# A minibinder for a bacterial polyketide cyclase

The target is a bacterial polyketide cyclase: MAAETPRIPIVRVFDAPRDLVFRTWTRPEEVGTWFAPPGFQVTRCELDARPGGRWQVEFRSPEGATHREYGEFREVVPPERLVFTLIQSDDAGNTGAETVVTVLLADHDGKTEMTFEQTGFESVAVRDGNAEGWRGCFDKLDAHLVDVSTGRTS

Starting binder: SELSAEEAVARILKYAEDIGSEELKEEIKKVARENLGFSEEEVERAEEIKDNEEIADKEFRKAIEELLKNIPLPFYIKFFLEIILNKLQ

Computed backbone of the complex, before any changes:
Amino acid sequence: MAAETPRIPIVRVFDAPRDLVFRTWTRPEEVGTWFAPPGFQVTRCELDARPGGRWQVEFRSPEGATHREYGEFREVVPPERLVFTLIQSDDAGNTGAETVVTVLLADHDGKTEMTFEQTGFESVAVRDGNAEGWRGCFDKLDAHLVDVSTGRTS
Amino acid sequence: SELSAEEAVARILKYAEDIGSEELKEEIKKVARENLGFSEEEVERAEEIKDNEEIADKEFRKAIEELLKNIPLPFYIKFFLEIILNKLQ
Repeated sequence: MAAETPRIPIVRVFDAPRDLVFRTWTRPEEVGTWFAPPGFQVTRCELDARPGGRWQVEFRSPEGATHREYGEFREVVPPERLVFTLIQSDDAGNTGAETVVTVLLADHDGKTEMTFEQTGFESVAVRDGNAEGWRGCFDKLDAHLVDVSTGRTS
Repeated sequence: SELSAEEAVARILKYAEDIGSEELKEEIKKVARENLGFSEEEVERAEEIKDNEEIADKEFRKAIEELLKNIPLPFYIKFFLEIILNKLQ
């Protein structure tokens, strides 16, 4: 019996419809606003949101260290489901395990309930640090969705 | 005033405890022994004093910056310290 690998489950409600939340995960200009913990600056964001499409985000810590997350989309089902792989690396050549992220978006009284899961972490310590990072990212996403929803004229 | 190494490690342990991760605490203790040269007694003292709320954010910020600059750290510990550092701003 193989040991169960650590995973993150997060459930979060966003005050926006599913198609808007889905866009924030699949358009580079949207992803680039929130896909790093608070205080980190996204310095590169490229993604091809289709099955088999590749993606990468580079972000820099306040101290100048570069972090990279990258992978490949497995499922892209607008407006309700994304599945993609995620590998973390740093500028010293260290890489983490390949993980799998699943994002499910359900209508929730005109808002969106996101069910986020990431599986495949190499240890509970790595999972716990990443969960802390994701919670910060989702706070940024919430703020971004408020800005988009409250009268931006673009 | 500068934080002692024990005080800095203690407050990092407190962050790991506050997010509910015993496993991060154990990894931080391992890094303290292996990368900072702590004795088992120093690790135990850091664990005992981790709830010391008298440590100012400014001194703690400086201690983390020095660790990130001067100590080779496992990738995930480096990332965790960077998250902590951002919360001090």

All structures and effects on binding here are a prediction model's estimates, presumably reasonable but never measured.

## Helix 5 and the contacts around helix 2

The first candidate, I83L in the binder's helix 5, ranks higher than the starting design. I83 only grazes target F40, G129, E132 and G133, whereas L83 settles against P37, F40, E132 and G133. Moving the side-chain branch away from the backbone probably improves the fit to this largely nonpolar patch. L83 enters the working design.

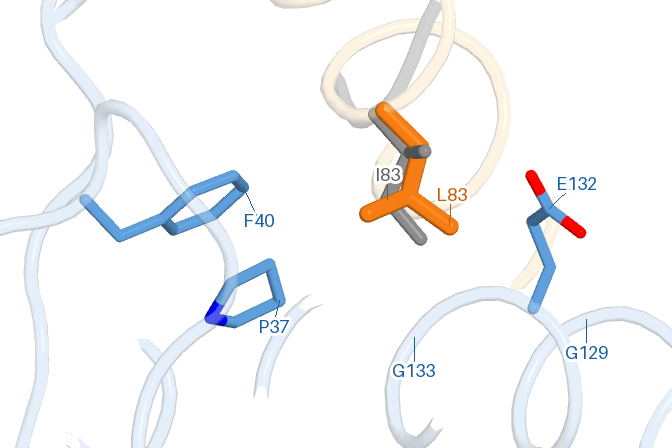
I83L beside target P37, F40, E132 and G133, with the old side chain gray, the new one orange and target residues blue. In every panel, a dashed line is a polar contact in that particular model; the text goes by what most predictions agree on, which may be fewer bonds.

With S21F and N86Y together, predicted binding is much weaker. The binder's loop residue S21 hydrogen-bonds to target D128, and its helix 5 residue N86 to the backbone of target P38. The candidate has no reliable placement, so crowding by either ring is only a guess.

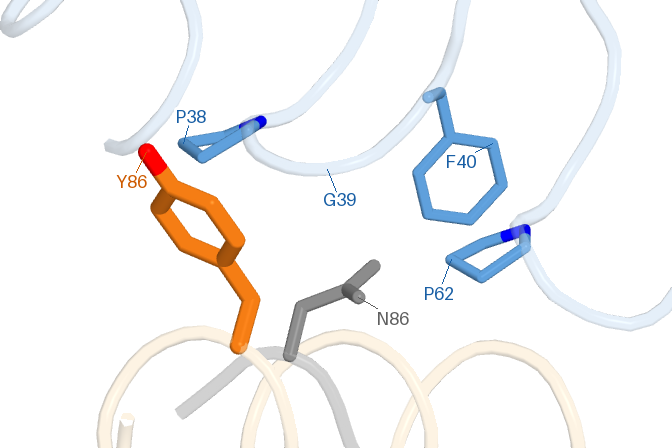
N86Y near target P38, G39, F40 and P62.

Pairing E27L with F75Y gives a far poorer predicted binder. In the working design, E27 on helix 2 brushes target A125, and F75 on helix 5 lies against target D90, N94 and T95. The new arrangement is too uncertain to show which change does the damage.

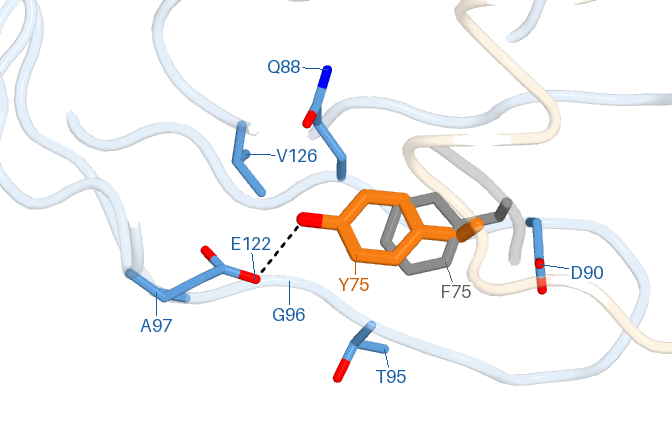
F75Y among target Q88, D90, T95 and V126.

L83E is predicted to be strongly deleterious. It puts a carboxylate where leucine meets target P37, F40, E132 and G133. No dependable pose emerges, but burying a negative charge beside the acidic E132 is a likely cost.

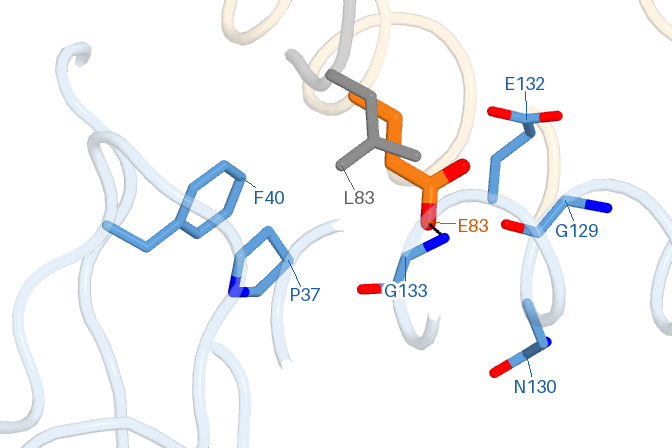
L83E with target P37, F40, E132 and G133.

The candidate carrying S21Y and L83F ranks far lower. It replaces both the serine bonded to target D128 and the leucine fitted against target P37 and F40. Either site may lack room for a ring, though the model cannot place the binder well enough to tell.

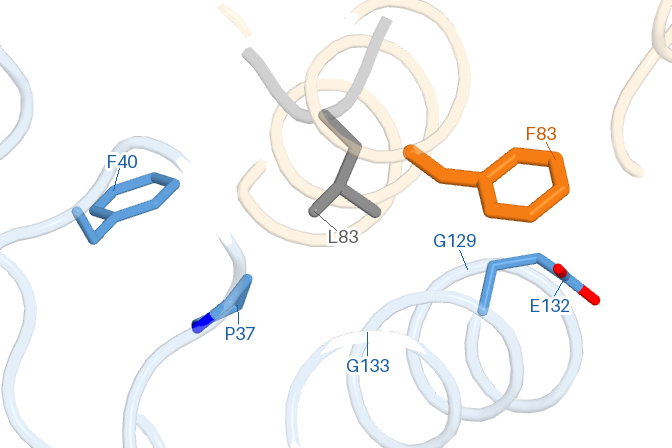
L83F next to target P37, F40, G129 and G133.

L24I combined with N86E is predicted to weaken binding. Binder L24 rests on target A125, and N86 donates a hydrogen bond to the target backbone at P38. Isoleucine changes the shape of one side chain and glutamate the charge of the other, but their contacts and separate effects are unresolved.

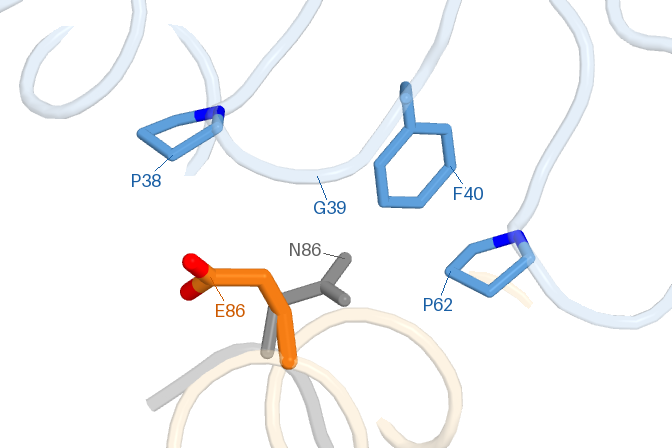
N86E beside target P38, G39, F40 and P62.

## Binder positions 82 and 75

E82V ranks lower than the working design. E82, on helix 5, lies against target F40 and hydrogen-bonds to S61 and H67, while valine keeps only the F40 contact. Binder L85 also loses touch with target E63, and binder N86 loses its bond to P38. Nonpolar contact alone appears insufficient here.

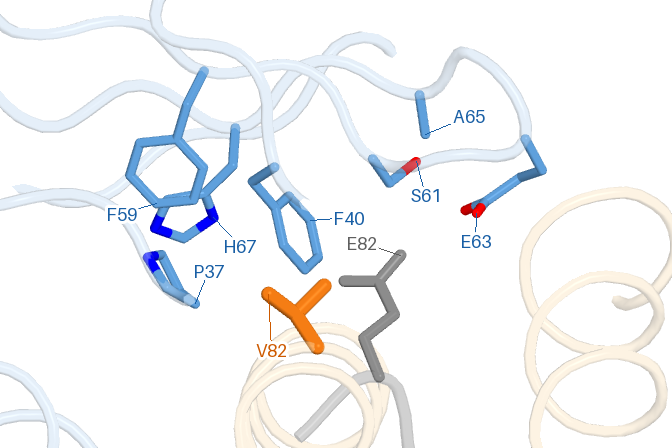
E82V among target F40, S61, E63 and H67.

Predicted binding is much weaker with F75A. Alanine removes the ring that covers target D90, N94 and T95, and the binder no longer has a convincing position. As a lone change, this suggests that the interface depends on a large side chain here.

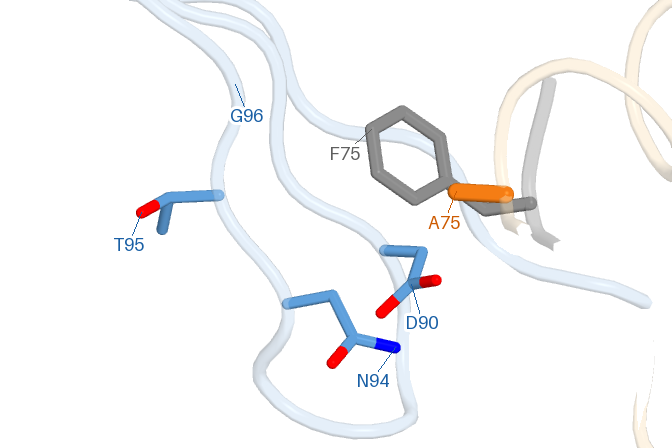
F75A near target D90, N94, T95 and G96.

The charge reversal E82K ranks far lower. Lysine might seem to suit the nearby target E63, but it cannot accept hydrogen bonds from S61 and H67 as glutamate can. That loss may contribute, although there is no trustworthy pose to confirm it.

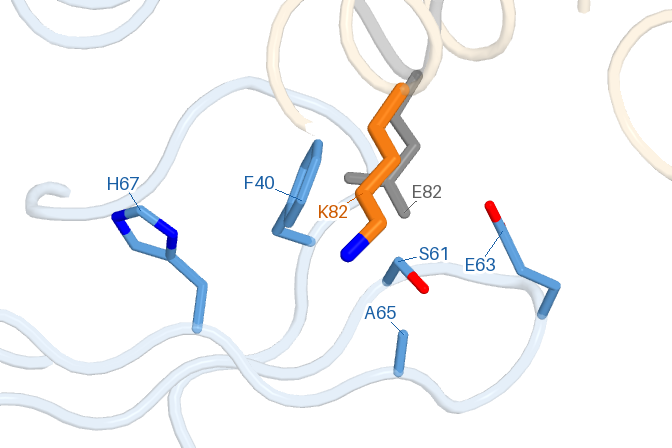
E82K with target F40, S61, E63 and H67.

F75H makes a poorer predicted binder, though the drop is smaller than with alanine. Its contacts are uncertain. Histidine keeps a flat ring, but a smaller and more polar one, which may only partly replace phenylalanine against target D90, N94 and T95.

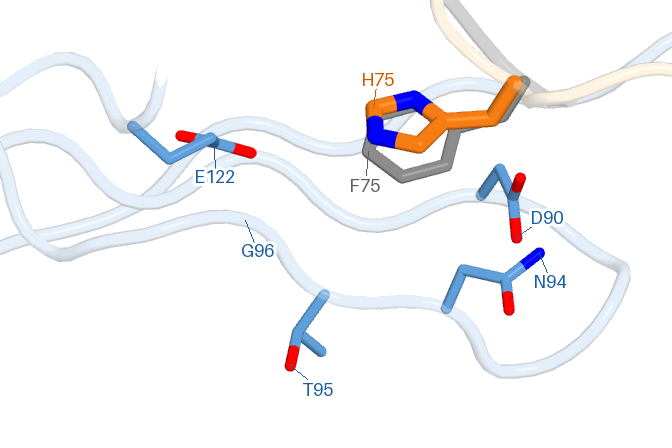
F75H beside target D90, N94, T95 and E122.

Together, F75N and E82Q are predicted to weaken binding greatly. The binder loses its ring near target N94 and its carboxylate near target S61 and H67, and the complex is poorly defined. Given F75A, ring loss could be enough, so glutamine cannot be judged separately.

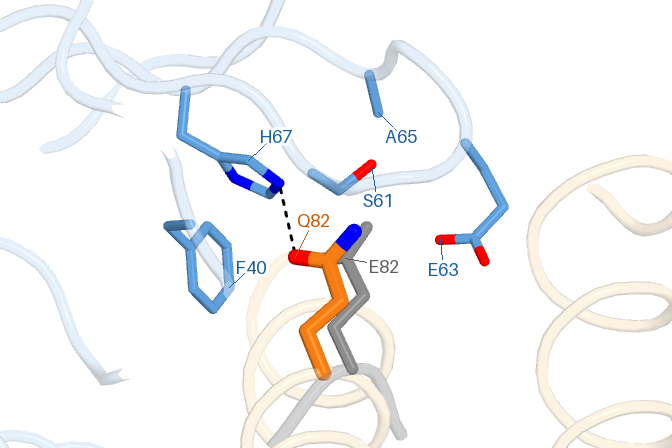
E82Q near target F40, S61, E63 and H67.

## Around target D128, A125 and E63

S21N with N86S is predicted to be strongly deleterious. Both binder positions stay polar, but their reach changes, which could matter for the original hydrogen bonds to target D128 and P38. Without a reliable structure, neither change can be singled out. The working design still carries only I83L.

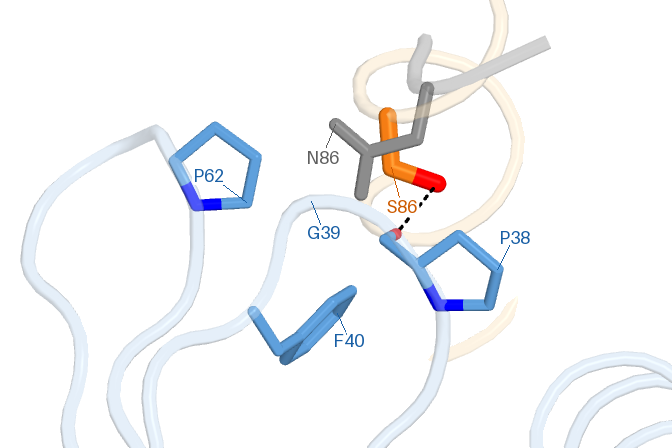
N86S next to target P38, G39, F40 and P62.

L24M and E65R together are predicted to strengthen binding. M24 rests on target A125, as leucine does. On the binder's helix 4, E65 sits near the like charge of target E63, and R65 forms a salt bridge with it instead. Turning repulsion into attraction is a plausible explanation, though neither change is tested alone. Both are carried forward.

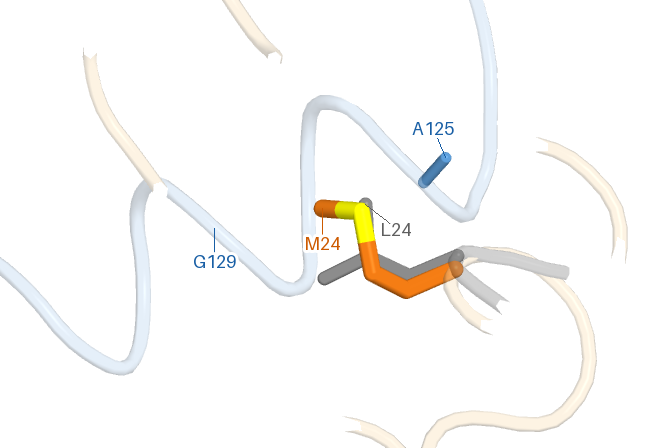
L24M beside target A125 and G129.

The pair M24E and E27D ranks far lower than this new working design. Binder M24 and E27 both lean on target A125, and their replacements cannot be located with confidence. A charge against that small nonpolar residue may be unfavorable, and the shorter aspartate may fail to reach it.

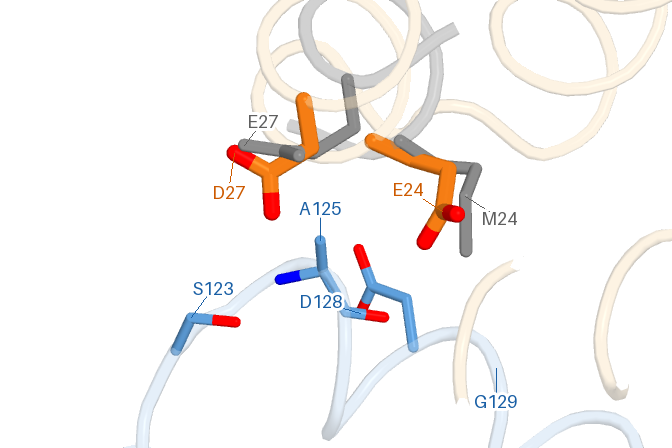
M24E and E27D with target S123, A125, D128 and G129.

## Helix 5 and the target loops

F75W plus L85F yields a better predicted binder. Where F75 meets target D90, N94 and T95, W75 keeps N94 and reaches Q88 and V126. F85 lies against target E63, as L85 does. The larger indole may help by spanning from the target's loop to its helix, but the gain belongs to the pair, and both join the working design.

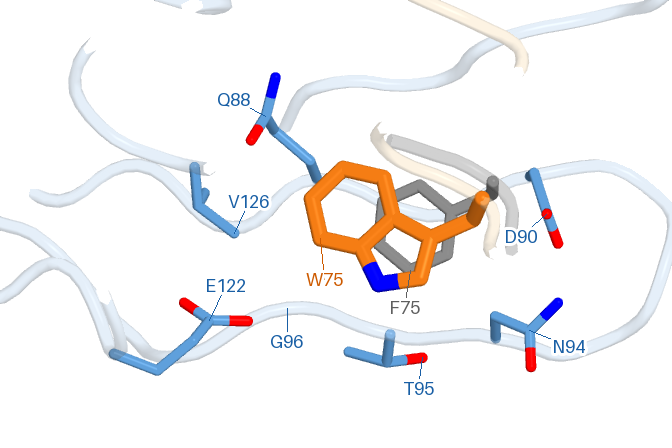
F75W among target Q88, D90, N94 and V126.

With E82H, predicted binding is weaker. Histidine still touches target F40 and S61, but it hydrogen-bonds to E63 in place of S61 and H67. Binder W75 gains contact with target G96, and binder K78 forms a salt bridge with target D90, yet these apparently do not make up for glutamate's bonds. E82 stays.

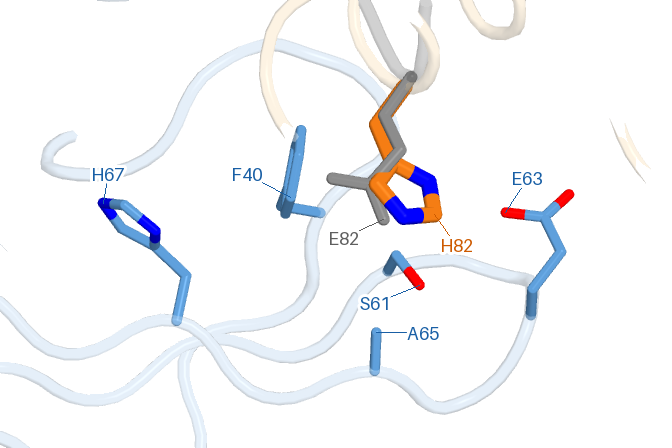
E82H beside target F40, S61, E63 and H67.

N86A is predicted to be beneficial. In the working design, N86 bonds to the backbone of target P38 and touches G39 and P62. Alanine gives up the bond and sits against target F40 and P62. A small nonpolar group probably suits this spot better than an amide that must shed water to bind. A86 is kept.

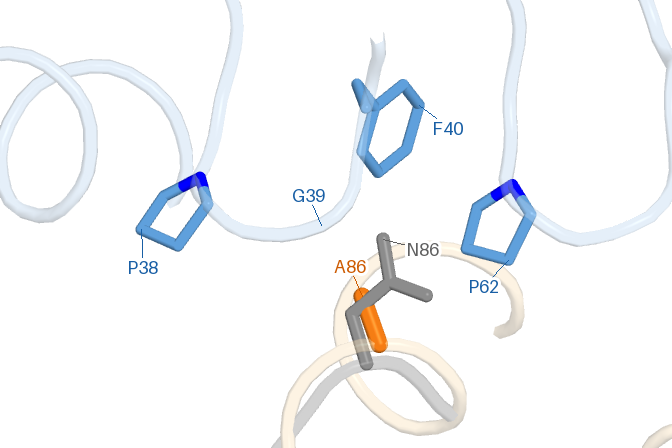
N86A near target P38, G39, F40 and P62.

## The whole interface

The best design carries L24M, E65R, F75W, I83L, L85F and N86A. It ranks far higher than the start, and its interface is predicted with confidence.

Final binder: SELSAEEAVARILKYAEDIGSEEMKEEIKKVARENLGFSEEEVERAEEIKDNEEIADKEFRKAIRELLKNIPLPWYIKFFLELIFAKLQ

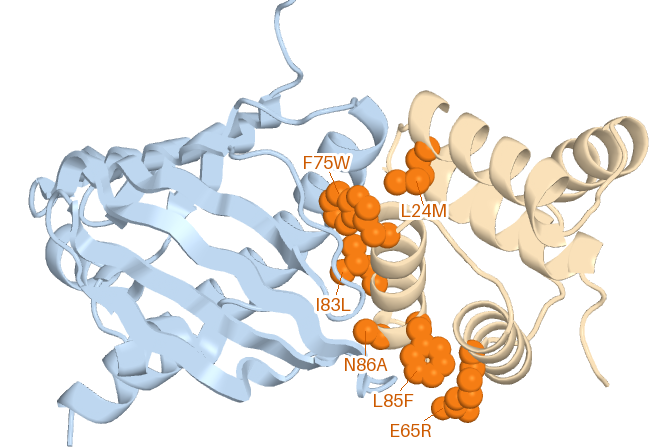
The final complex, with the target pale blue, the binder pale orange and side chains that differ from the start as orange spheres.

The predictions favor an interface carried mainly by the binder's helix 5. Position 75 calls for a large aromatic side chain, with tryptophan reaching target Q88, N94 and V126. Around target F40, the preferred binder residues are leucine at 83, alanine at 86 and glutamate at 82, which also bonds to target S61 and H67. Binder F85 covers target P62 and E63. Binder Y76, F79 and K87 contact the target too, but are never varied.

Beyond that helix, the favored design has arginine at 65 opposite target E63, methionine at 24 and glutamate at 27 on target A125, and serine at 21 bonded to target D128. These preferences are less certain because they rest on paired changes.

The predictions argue against shrinking binder position 75, placing a negative charge at 83, or giving up the hydrogen bonds of E82. More tentatively, they disfavor rings at 21 and an acidic residue at 24.